Student: The target is a CHAD domain-containing protein from an Acidobacteriota bacterium: MPFEPGETTQSVAIKVLLELHNQILIHEAGAIRGEIEAIHDMRVAIRRVRSALANFALCINPVIRQRARAELENLAAALGEVRDLDVMIESLQAVMIKRPVEDRVHIDALIKRLKRRRKAHHRKLLGYLAGADFAELRMESFTLGIEA

The starting antibody Fv, numbered sequentially along each chain, is: VH: EVQLQQSGPELVQPGASVKISCKTSGYGSTLRYWHWVKQSHGKSLEWIGGINPNRLRASYKQSFKDKATLTVDKSSSTAYMELNSLTSEDSAVYYCATGPFQYWGQGTLVTVSA VL: DILLTQSPAILSVSPGERVSFSCRASQSLGLYVHWFQQRINGSPRLLIEYANILSSGIPSRFSGSGSGTDFTLTINSVESEDIADYYCQQYYTIPYTFGSGTKLEIK

Predicted starting complex, target first:
């Protein structure tokens, strides 16, 4: 994101935080549907917002920053639980394809158990995304804290 | 399970105030937001506002900012809504909800006599 | 504020019929739509979360579909106990808003 001459640190922080915030939002529908790539990308977007909040900490109202950080940590944990299972399932699927048919029964049984756990963790993520705290984070402008 | 018990019906005169309570029982969930919803006779539901007990912060629909005040007593798991300067337009059933909107109180009828 | 337009206002059907309720939003909601049932003198009852996920304890004859701006609640085979008002709600952004409702009647 190019910066213009004479731009203040506050103006730069606003532009960066607005862009990174939007990157979280564009993955919501895919994450709700349980899509592997959307959950991964949403997690990456959250890490980028957390980094920007730290990098611009002196420009941001501390109460707003602490609130956003806490909610992003909770969301990151919920997404991470699903992502970890996606990684394990993908690894096992790659191994299963390379095995003789008689070995595949045991690997397939393990994959099915992991998919059930994934469904449970995805339900927890859905509970978090439906919460008013996340709705406020979606509408909460980190940039309002910069003007204070 | 989670149950929300609201205070009983109120019959009041114009200009008065009322305070409605909503007590949560059932230990299976942590509640992050209490919502309040108005339903006038024969009409749809209207969100008034909500309050997060951990942040002591209330959000209001603009039309209710000067009408309603939301508070919470965490120790008793009870949410409150105070409605001030009542008029006949405030006559309605008022609901509390949580979880998010999975659990609803039974409603509190407020009647403002002309 | 996001406007939710429900149509029709009244549905009148016989038991066993399939019915659909429409909800249209004034802007995209993604999947952030609830559907509620409210029987006479009752509190709202959550039927559907995220436009298409059946809430716990709700009979499988209920289903939801749609995304973005157009949402549908369907009862595959109406039963007499389904007589109620049905509301959509958006929880995409504050202030949360509800549709005007559709009344289901049995002939």
């Amino acid at each position: 994101m190019p910066f213009e001459p004479g731009e203040t640190t506050q103006s730069v922080a606003i532009k960066v935080l607005l862009e990174l915030h939007n990157q979280i939002l564009i993955h919501e529908a895919g994450a709700i549907r349980g899509e592997i790539e959307a959950i991964h990308d949403m997690r990456v977007a959250i890490r980028r917002v957390r980094s920007a909040l730290a990098n611009f900490a002196l420009c941001i109202n501390p109460v707003i920053r602490q609130r956003a950080r806490a909610e992003l940590e909770n969301l990151a944990a919920a997404l991470g639980e699903v992502r970890d299972l996606d990684v394990m399932i993908e690894s096992l699927q790659a191994v299963m394809i390379k095995r003789p048919v008689e070995d595949r029964v045991h690997i397939d049984a393990l994959i099915k158990r992991l998919k059930r756990r994934r469904k449970a963790h995805h339900r927890k993520l859905l509970g978090y995304l439906a919460g008013a705290d996340f709705a406020e984070l979606r509408m909460e402008s980190f940039t309002l804290g910069i003007e204070a | 399970e989670v149950q929300l018990q609201q205070s009983g019906p109120e019959l009041v005169q114009p200009g008065a105030s009322v305070k409605i309570s909503c007590k949560t029982s059932g230990y299976g969930s942590t509640l992050r937001y209490w919502h309040w919803v108005k339903q006038s006779h024969g009409k749809s539901l209207e969100w008034i506002g909500g309050i997060n007990p951990n942040r002591l912060r209330a959000s209001y629909k603009q039309s209710f900012k000067d009408k309603a005040t939301l508070t919470v007593d965490k120790s008793s798991s009870t949410a409150y809504m105070e409605l001030n300067s009542l008029t006949s337009e405030d006559s309605a059933v008022y609901y509390c909800a949580t979880g998010p909107f999975q659990y609803w109180g039974q409603g509190t009828l407020v009647t403002v006599s002309a | 504020d996001i406007l939710l337009t429900q149509s029709p206002a009244i549905l009148s059907v016989s038991p066993g019929e399939r019915v659909s309720f429409s909800c249209r939003a004034s802007q995209s909601l993604g999947l952030y739509v609830h559907w509620f049932q409210q029987r006479i003198n009752g509190s709202p009852r959550l039927l559907i979360e995220y436009a298409n996920i059946l809430s716990s304890g709700i009979p499988s004859r209920f289903s939801g579909s749609g995304s973005g701006t157009d949402f549908t609640l369907t009862i595959n085979s109406v039963e007499s106990e389904d007589i109620a008002d049905y509301y959509c709600q958006q929880y995409y952004t504050i202030p949360y808003t509800f549709g005007s409702g559709t009344k289901l009647e049995i002939k």

Tutor: All structures here are predicted, and every change in binding is computed from them rather than measured.

Student: The first candidate is VH H35→W / VL I53→L. VH H35 grazes target A132, and VL I53 grazes target R123 and L126. What happens?

Tutor: Predicted binding is stronger, so this becomes the working design. VH W35 packs against target G131 and A132, while VL L53 only brushes L126. Those small target residues plausibly leave room for a broad ring, though the replacements share the credit.

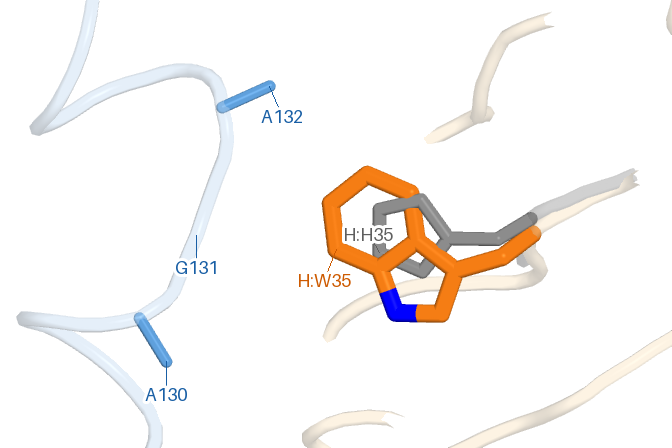
VH H35→W near target A130, G131 and A132, with the old side chain gray, the new one orange and the target blue. Here and below, any dashes link polar atoms that lie close in one sampled model; a bond that most other predictions lack is treated as absent in the text.

Student: What about VH Y33→R / VL Y92→H? VH Y33 covers target G131 and A132 and hydrogen-bonds to A132 and D133. VL Y92 rests on target R138, bonding to it through its own backbone.

Tutor: Computed binding goes down sharply, and no reliable pose emerges. Arginine could in principle pair with target D133, but may be a poor substitute for a flat ring. Either replacement could be responsible.

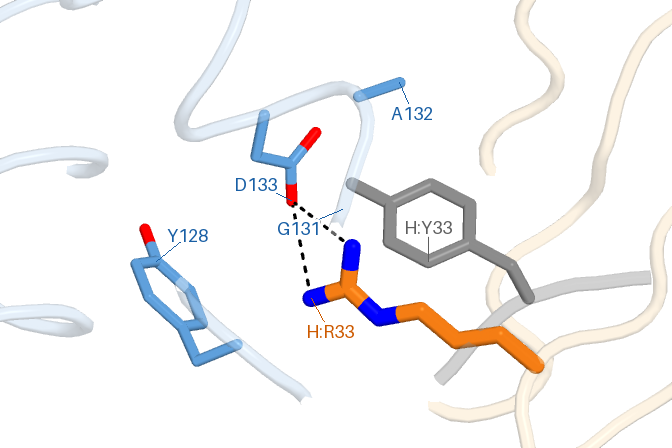
VH Y33→R with target Y128, G131, A132 and D133.

Student: And VL Y50→R / VL Y91→L? VL Y50 packs against target I32 and L126 and hydrogen-bonds to the backbone of L126 and A130. VL Y91 sits on target A130.

Tutor: The predicted effect is strongly negative, with no dependable placement of the antibody. Putting a charge against that nonpolar patch while removing two rings is probably costly.

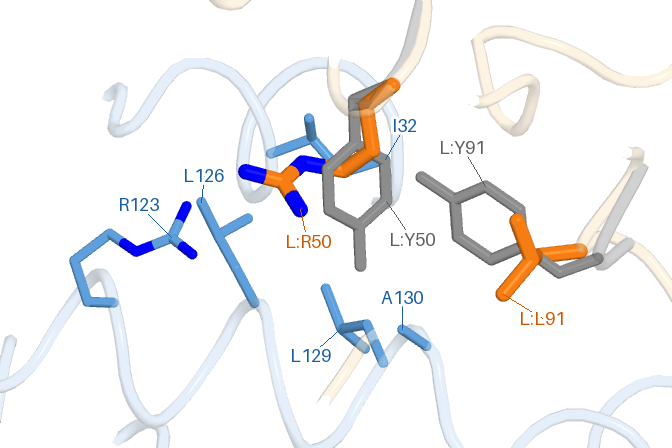
VL Y50→R / VL Y91→L with target I32, R123, L126, L129 and A130.

Student: Suppose we take VH R57→S / VL Y50→V. VH R57 lies against target R67, a like charge, and forms salt bridges with D133 and E136. VL Y50 has the contacts just described.

Tutor: Predicted affinity decreases greatly, and the pose is again uncertain. Serine cannot form salt bridges and valine has no hydroxyl, so two anchors may disappear together.

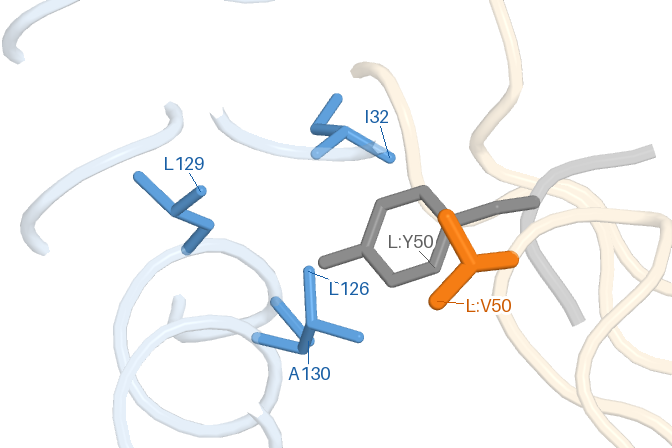
VL Y50→V with target I32, L126, L129 and A130.

Student: How does VL L53→R / VL I94→L fare? VL L53 brushes target L126, and VL I94 packs against target A132 and E136.

Tutor: Computed binding goes up, and both enter the working design. VL R53 packs against target L126 despite the nearby positive R123, and VL L94 keeps the same partners. Arginine's long stem may supply useful packing, but its contribution is not isolated.

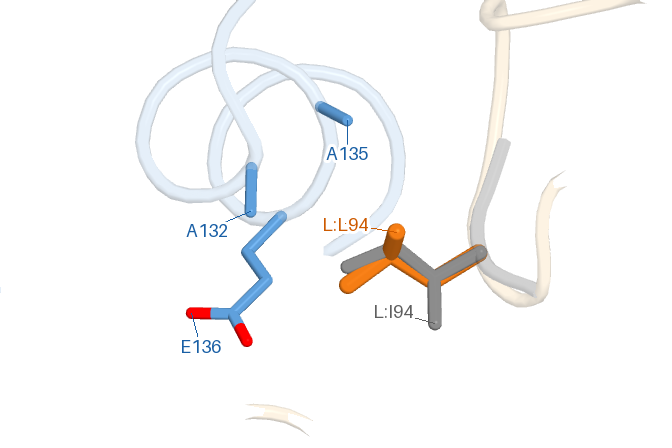
VL I94→L with target A132, A135 and E136.

Student: In VH T30→D / VL L29→V, neither original residue touches the target consistently. Does it matter?

Tutor: Predicted affinity increases, and both are kept. Neither new residue makes a steady contact, although VH R55 gains a salt bridge with target D133. The effect may be indirect; local contacts don't explain it.

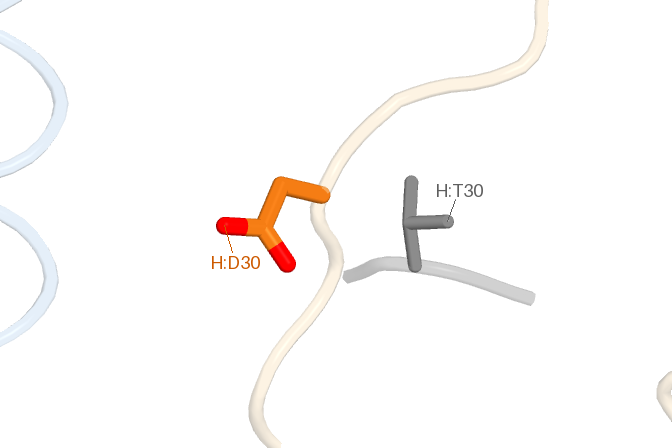
VH T30→D, with no target residue close enough to draw.

Student: Next is VH S59→Y / VL L94→Y. VH S59 hydrogen-bonds to target E136, and VL L94 packs against target A132, A135 and E136.

Tutor: Predicted binding is about the same, so the working design stands. VH Y59 packs against target A132 and D133, bonding to the latter. VL Y94 bonds to target E136 and touches M139. However, VL Y96 loses its bond to the target G131 backbone, so gains and losses may cancel.

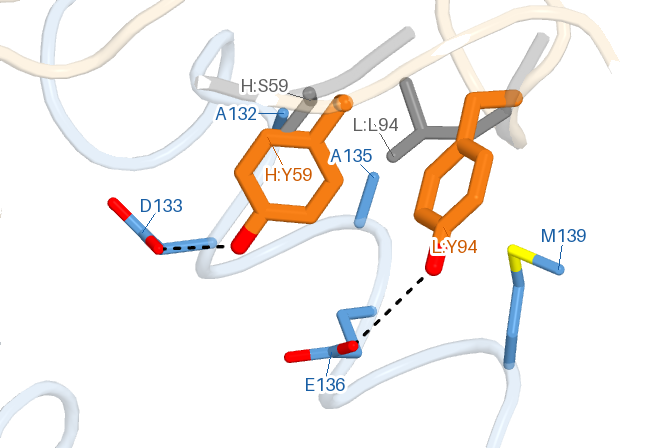
VL L94→Y / VH S59→Y with target A132, D133, A135, E136 and M139.

Student: What of VH N52→H / VL L31→Y? VH N52 hydrogen-bonds to target D133, and VL L31 nestles against target A29 and I32.

Tutor: Predicted binding is much weaker, with no trustworthy pose. Either ring might be too bulky for its site, but that is conjecture.

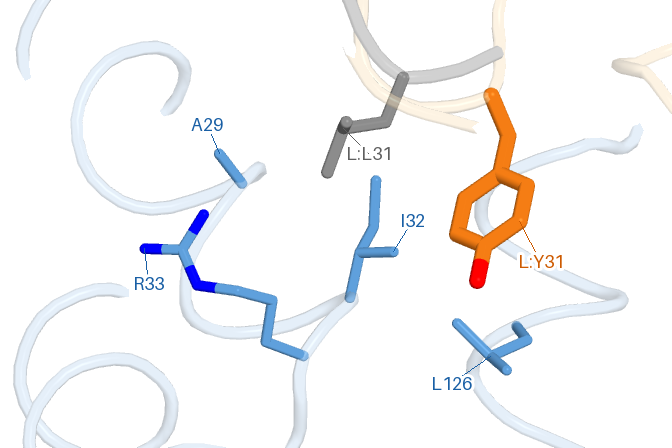
VL L31→Y with target A29, I32, R33 and L126.

Student: Then consider VL L31→F / VL Y96→P. That changes the same leucine, plus a tyrosine that hydrogen-bonds to the backbone of target A130, G131 and A132.

Tutor: Computed binding drops steeply, and the complex cannot be placed with confidence. Proline cannot supply tyrosine's hydrogen bonds and may distort the loop. The phenylalanine's share is unclear.

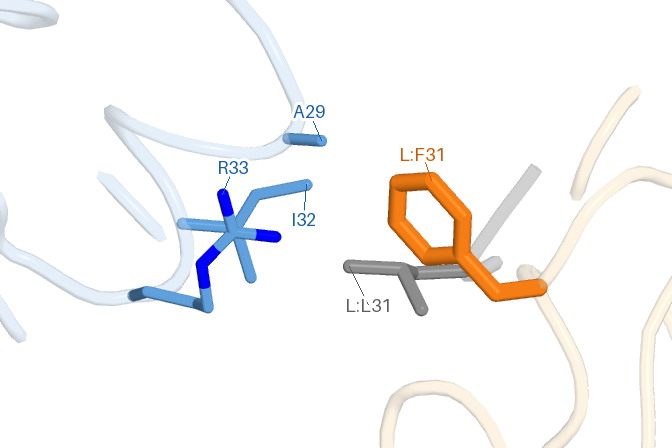
VL L31→F with target A29, I32 and R33.

Student: What about VH R32→I / VH S59→N? VH R32 bonds to the target K124 backbone and packs against G127 and Y128. VH S59 bonds to target E136.

Tutor: The predicted effect is positive, making this the working design. VH I32 packs against target K124, G127 and Y128, and VH N59 against A132. Elsewhere, VH D30 gains a salt bridge with target R123 and VH R55 packs against A70 and E71, while VH N52 and VH Y33 each lose a hydrogen bond. Removing a positive charge near target R123 and K124 may help.

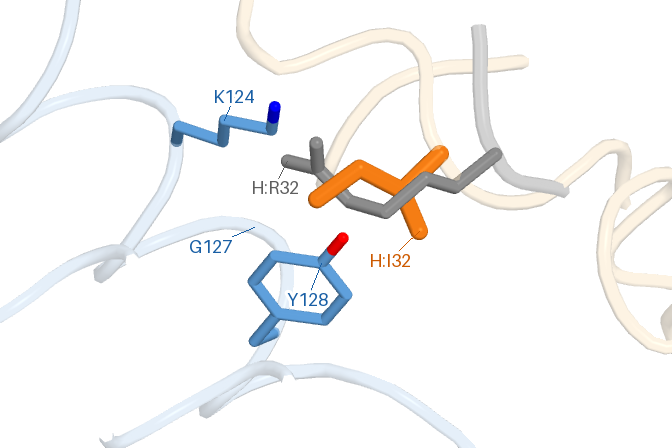
VH R32→I with target K124, G127 and Y128.

Student: And VH P100→S / VH Q102→Y? VH P100 lightly touches target R123 and A130, while VH Q102 has no lasting contact.

Tutor: Predicted affinity decreases, so neither is kept. VH S100 skims target L126, G127 and A130, and VH Y102 skims R123. VL Y91 loses its bond to target R138, and VL L94 its packing against M139. Perhaps proline's rigidity helps position the surrounding loops.

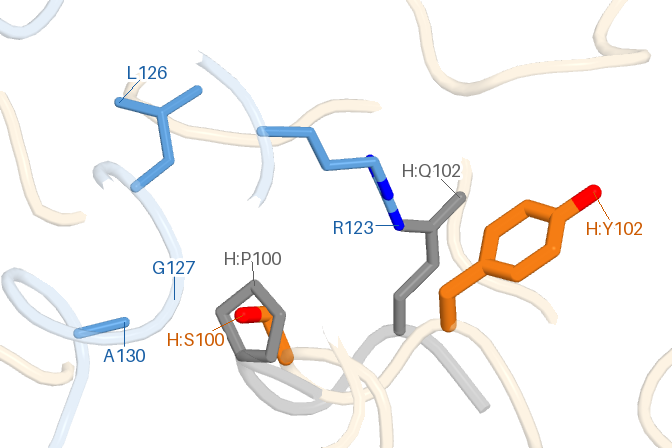
VH P100→S / VH Q102→Y with target R123, L126, G127 and A130.

Student: How about VL R53→K / VL L94→I? VL R53 now bonds to the target I32 backbone and lies near R123. VL L94 contacts target A132, A135, E136 and M139.

Tutor: Computed binding is essentially unchanged, and the working design stays. VL K53 keeps the bond and packs against target I32 and L126, while VL I94 retains only A132 and E136. Similar chemistry seems tolerated, though opposing effects could cancel.

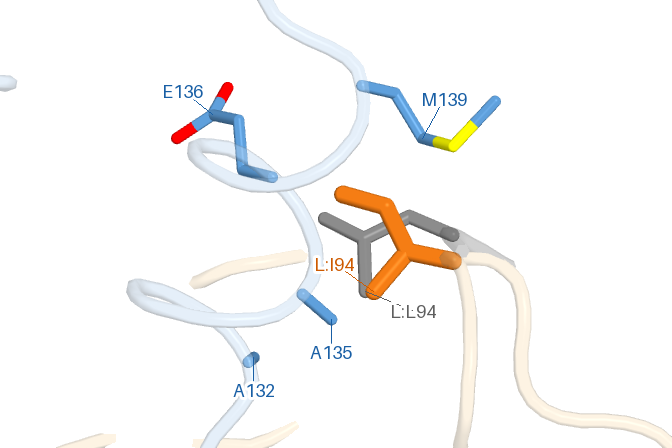
VL L94→I with target A132, A135, E136 and M139.

Student: In VH D30→G / VL E49→D, both original residues form salt bridges with target R123. What follows?

Tutor: Predicted binding is far weaker. VH G30 merely grazes target K124, and VL D49 has no steady contact. VH R55 also loses its salt bridge with target E71. Aspartate keeps glutamate's charge but is apparently too short here, leaving target R123 without either partner.

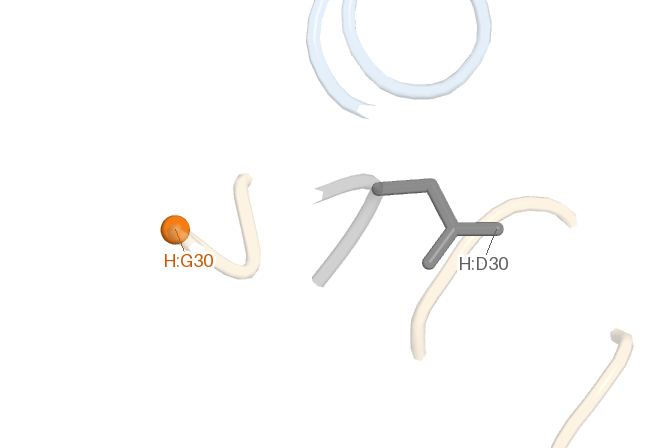
VH D30→G, with no target residue close enough to draw.

Student: What about VH D30→L / VL Y32→S? Besides that aspartate, it changes a tyrosine that packs against target E28, L129 and R138 and hydrogen-bonds to E28 and R138.

Tutor: The predicted effect is large and negative. VH L30 packs against target K124 but cannot form the salt bridge. VL S32 keeps only a bond to target R138, suggesting that a hydroxyl without the ring is insufficient, although both losses may count.

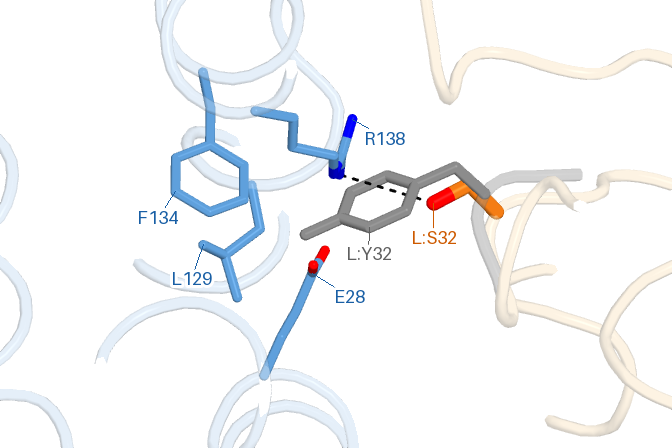
VL Y32→S with target E28, L129, F134 and R138.

Student: Suppose we choose VH R57→W / VL L94→H. VH R57 still rests on target R67 and pairs with D133 and E136, while VL L94 lies across target A132, A135, E136 and M139.

Tutor: Computed binding goes down. VH W57 packs against target R67 and hydrogen-bonds to D133, while VL H94 only brushes A135 and E136. Relieving the like-charge pairing evidently doesn't offset the lost salt bridges and packing.

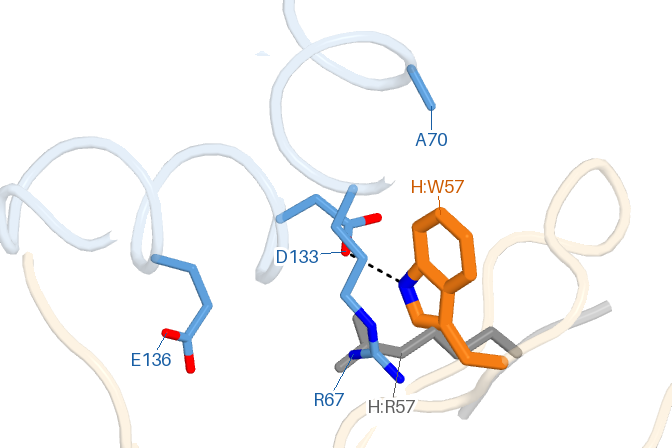
VH R57→W with target R67, A70, D133 and E136.

Student: And VL L31→F / VL Y50→I? VL L31 touches target A29 and I32. VL Y50 covers target I32 and L126 and bonds to the L126 and A130 backbone.

Tutor: Predicted affinity decreases markedly. VL F31 touches only target A29, and VL I50 packs against I32 and R33 without those hydrogen bonds. VH D30 also loses its salt bridge. Nonpolar bulk alone seems unable to reproduce the original fit.

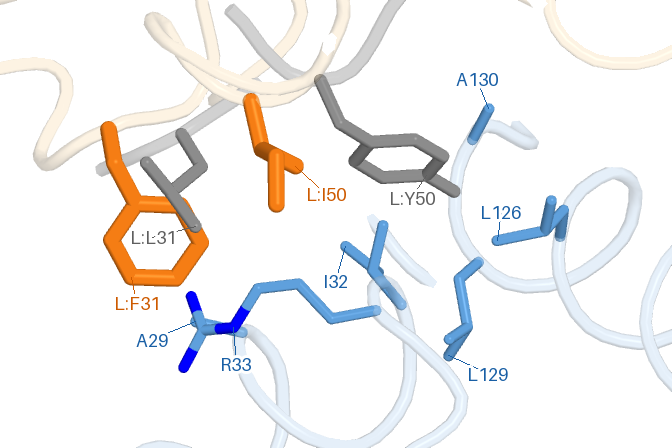
VL Y50→I / VL L31→F with target A29, I32, R33, L126, L129 and A130.

Student: Which design comes out best overall?

Tutor: The one carrying VH T30→D / R32→I / H35→W / S59→N and VL L29→V / I53→R / I94→L. Its predicted binding is far stronger than the starting design's, and its modelled interface is confident: VH: EVQLQQSGPELVQPGASVKISCKTSGYGSDLIYWWWVKQSHGKSLEWIGGINPNRLRANYKQSFKDKATLTVDKSSSTAYMELNSLTSEDSAVYYCATGPFQYWGQGTLVTVSA VL: DILLTQSPAILSVSPGERVSFSCRASQSVGLYVHWFQQRINGSPRLLIEYANRLSSGIPSRFSGSGSGTDFTLTINSVESEDIADYYCQQYYTLPYTFGSGTKLEIK

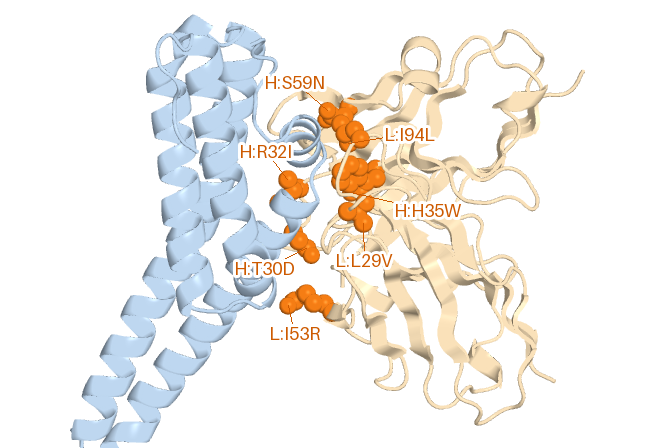
The whole final complex, with the target pale blue, the binder pale orange and side chains that differ from the start as orange spheres.

Student: So what does this target want from a binder?

Tutor: The predictions favor aromatic residues around target A130 to A132: VH Y33 and W35, and VL Y50, Y91 and Y96, with the tyrosines adding hydrogen bonds, often to backbone. VL Y32 spans target E28 and R138.

They favor aliphatic packing from VH I32 on target K124, G127 and Y128, and from VL L31 on target A29 and I32. VL position 94 is more accommodating, with leucine, isoleucine and tyrosine all appearing in comparable designs.

Charges should be complementary and able to reach: VH D30 and VL E49 for target R123, VH R55 for target E71, and VH R57 for target D133 and E136.

They disfavor removing those salt bridges, giving up the hydrogen-bonding tyrosines, or putting a ring at VL position 31. Since every replacement comes paired with another, these preferences for individual positions remain inferences.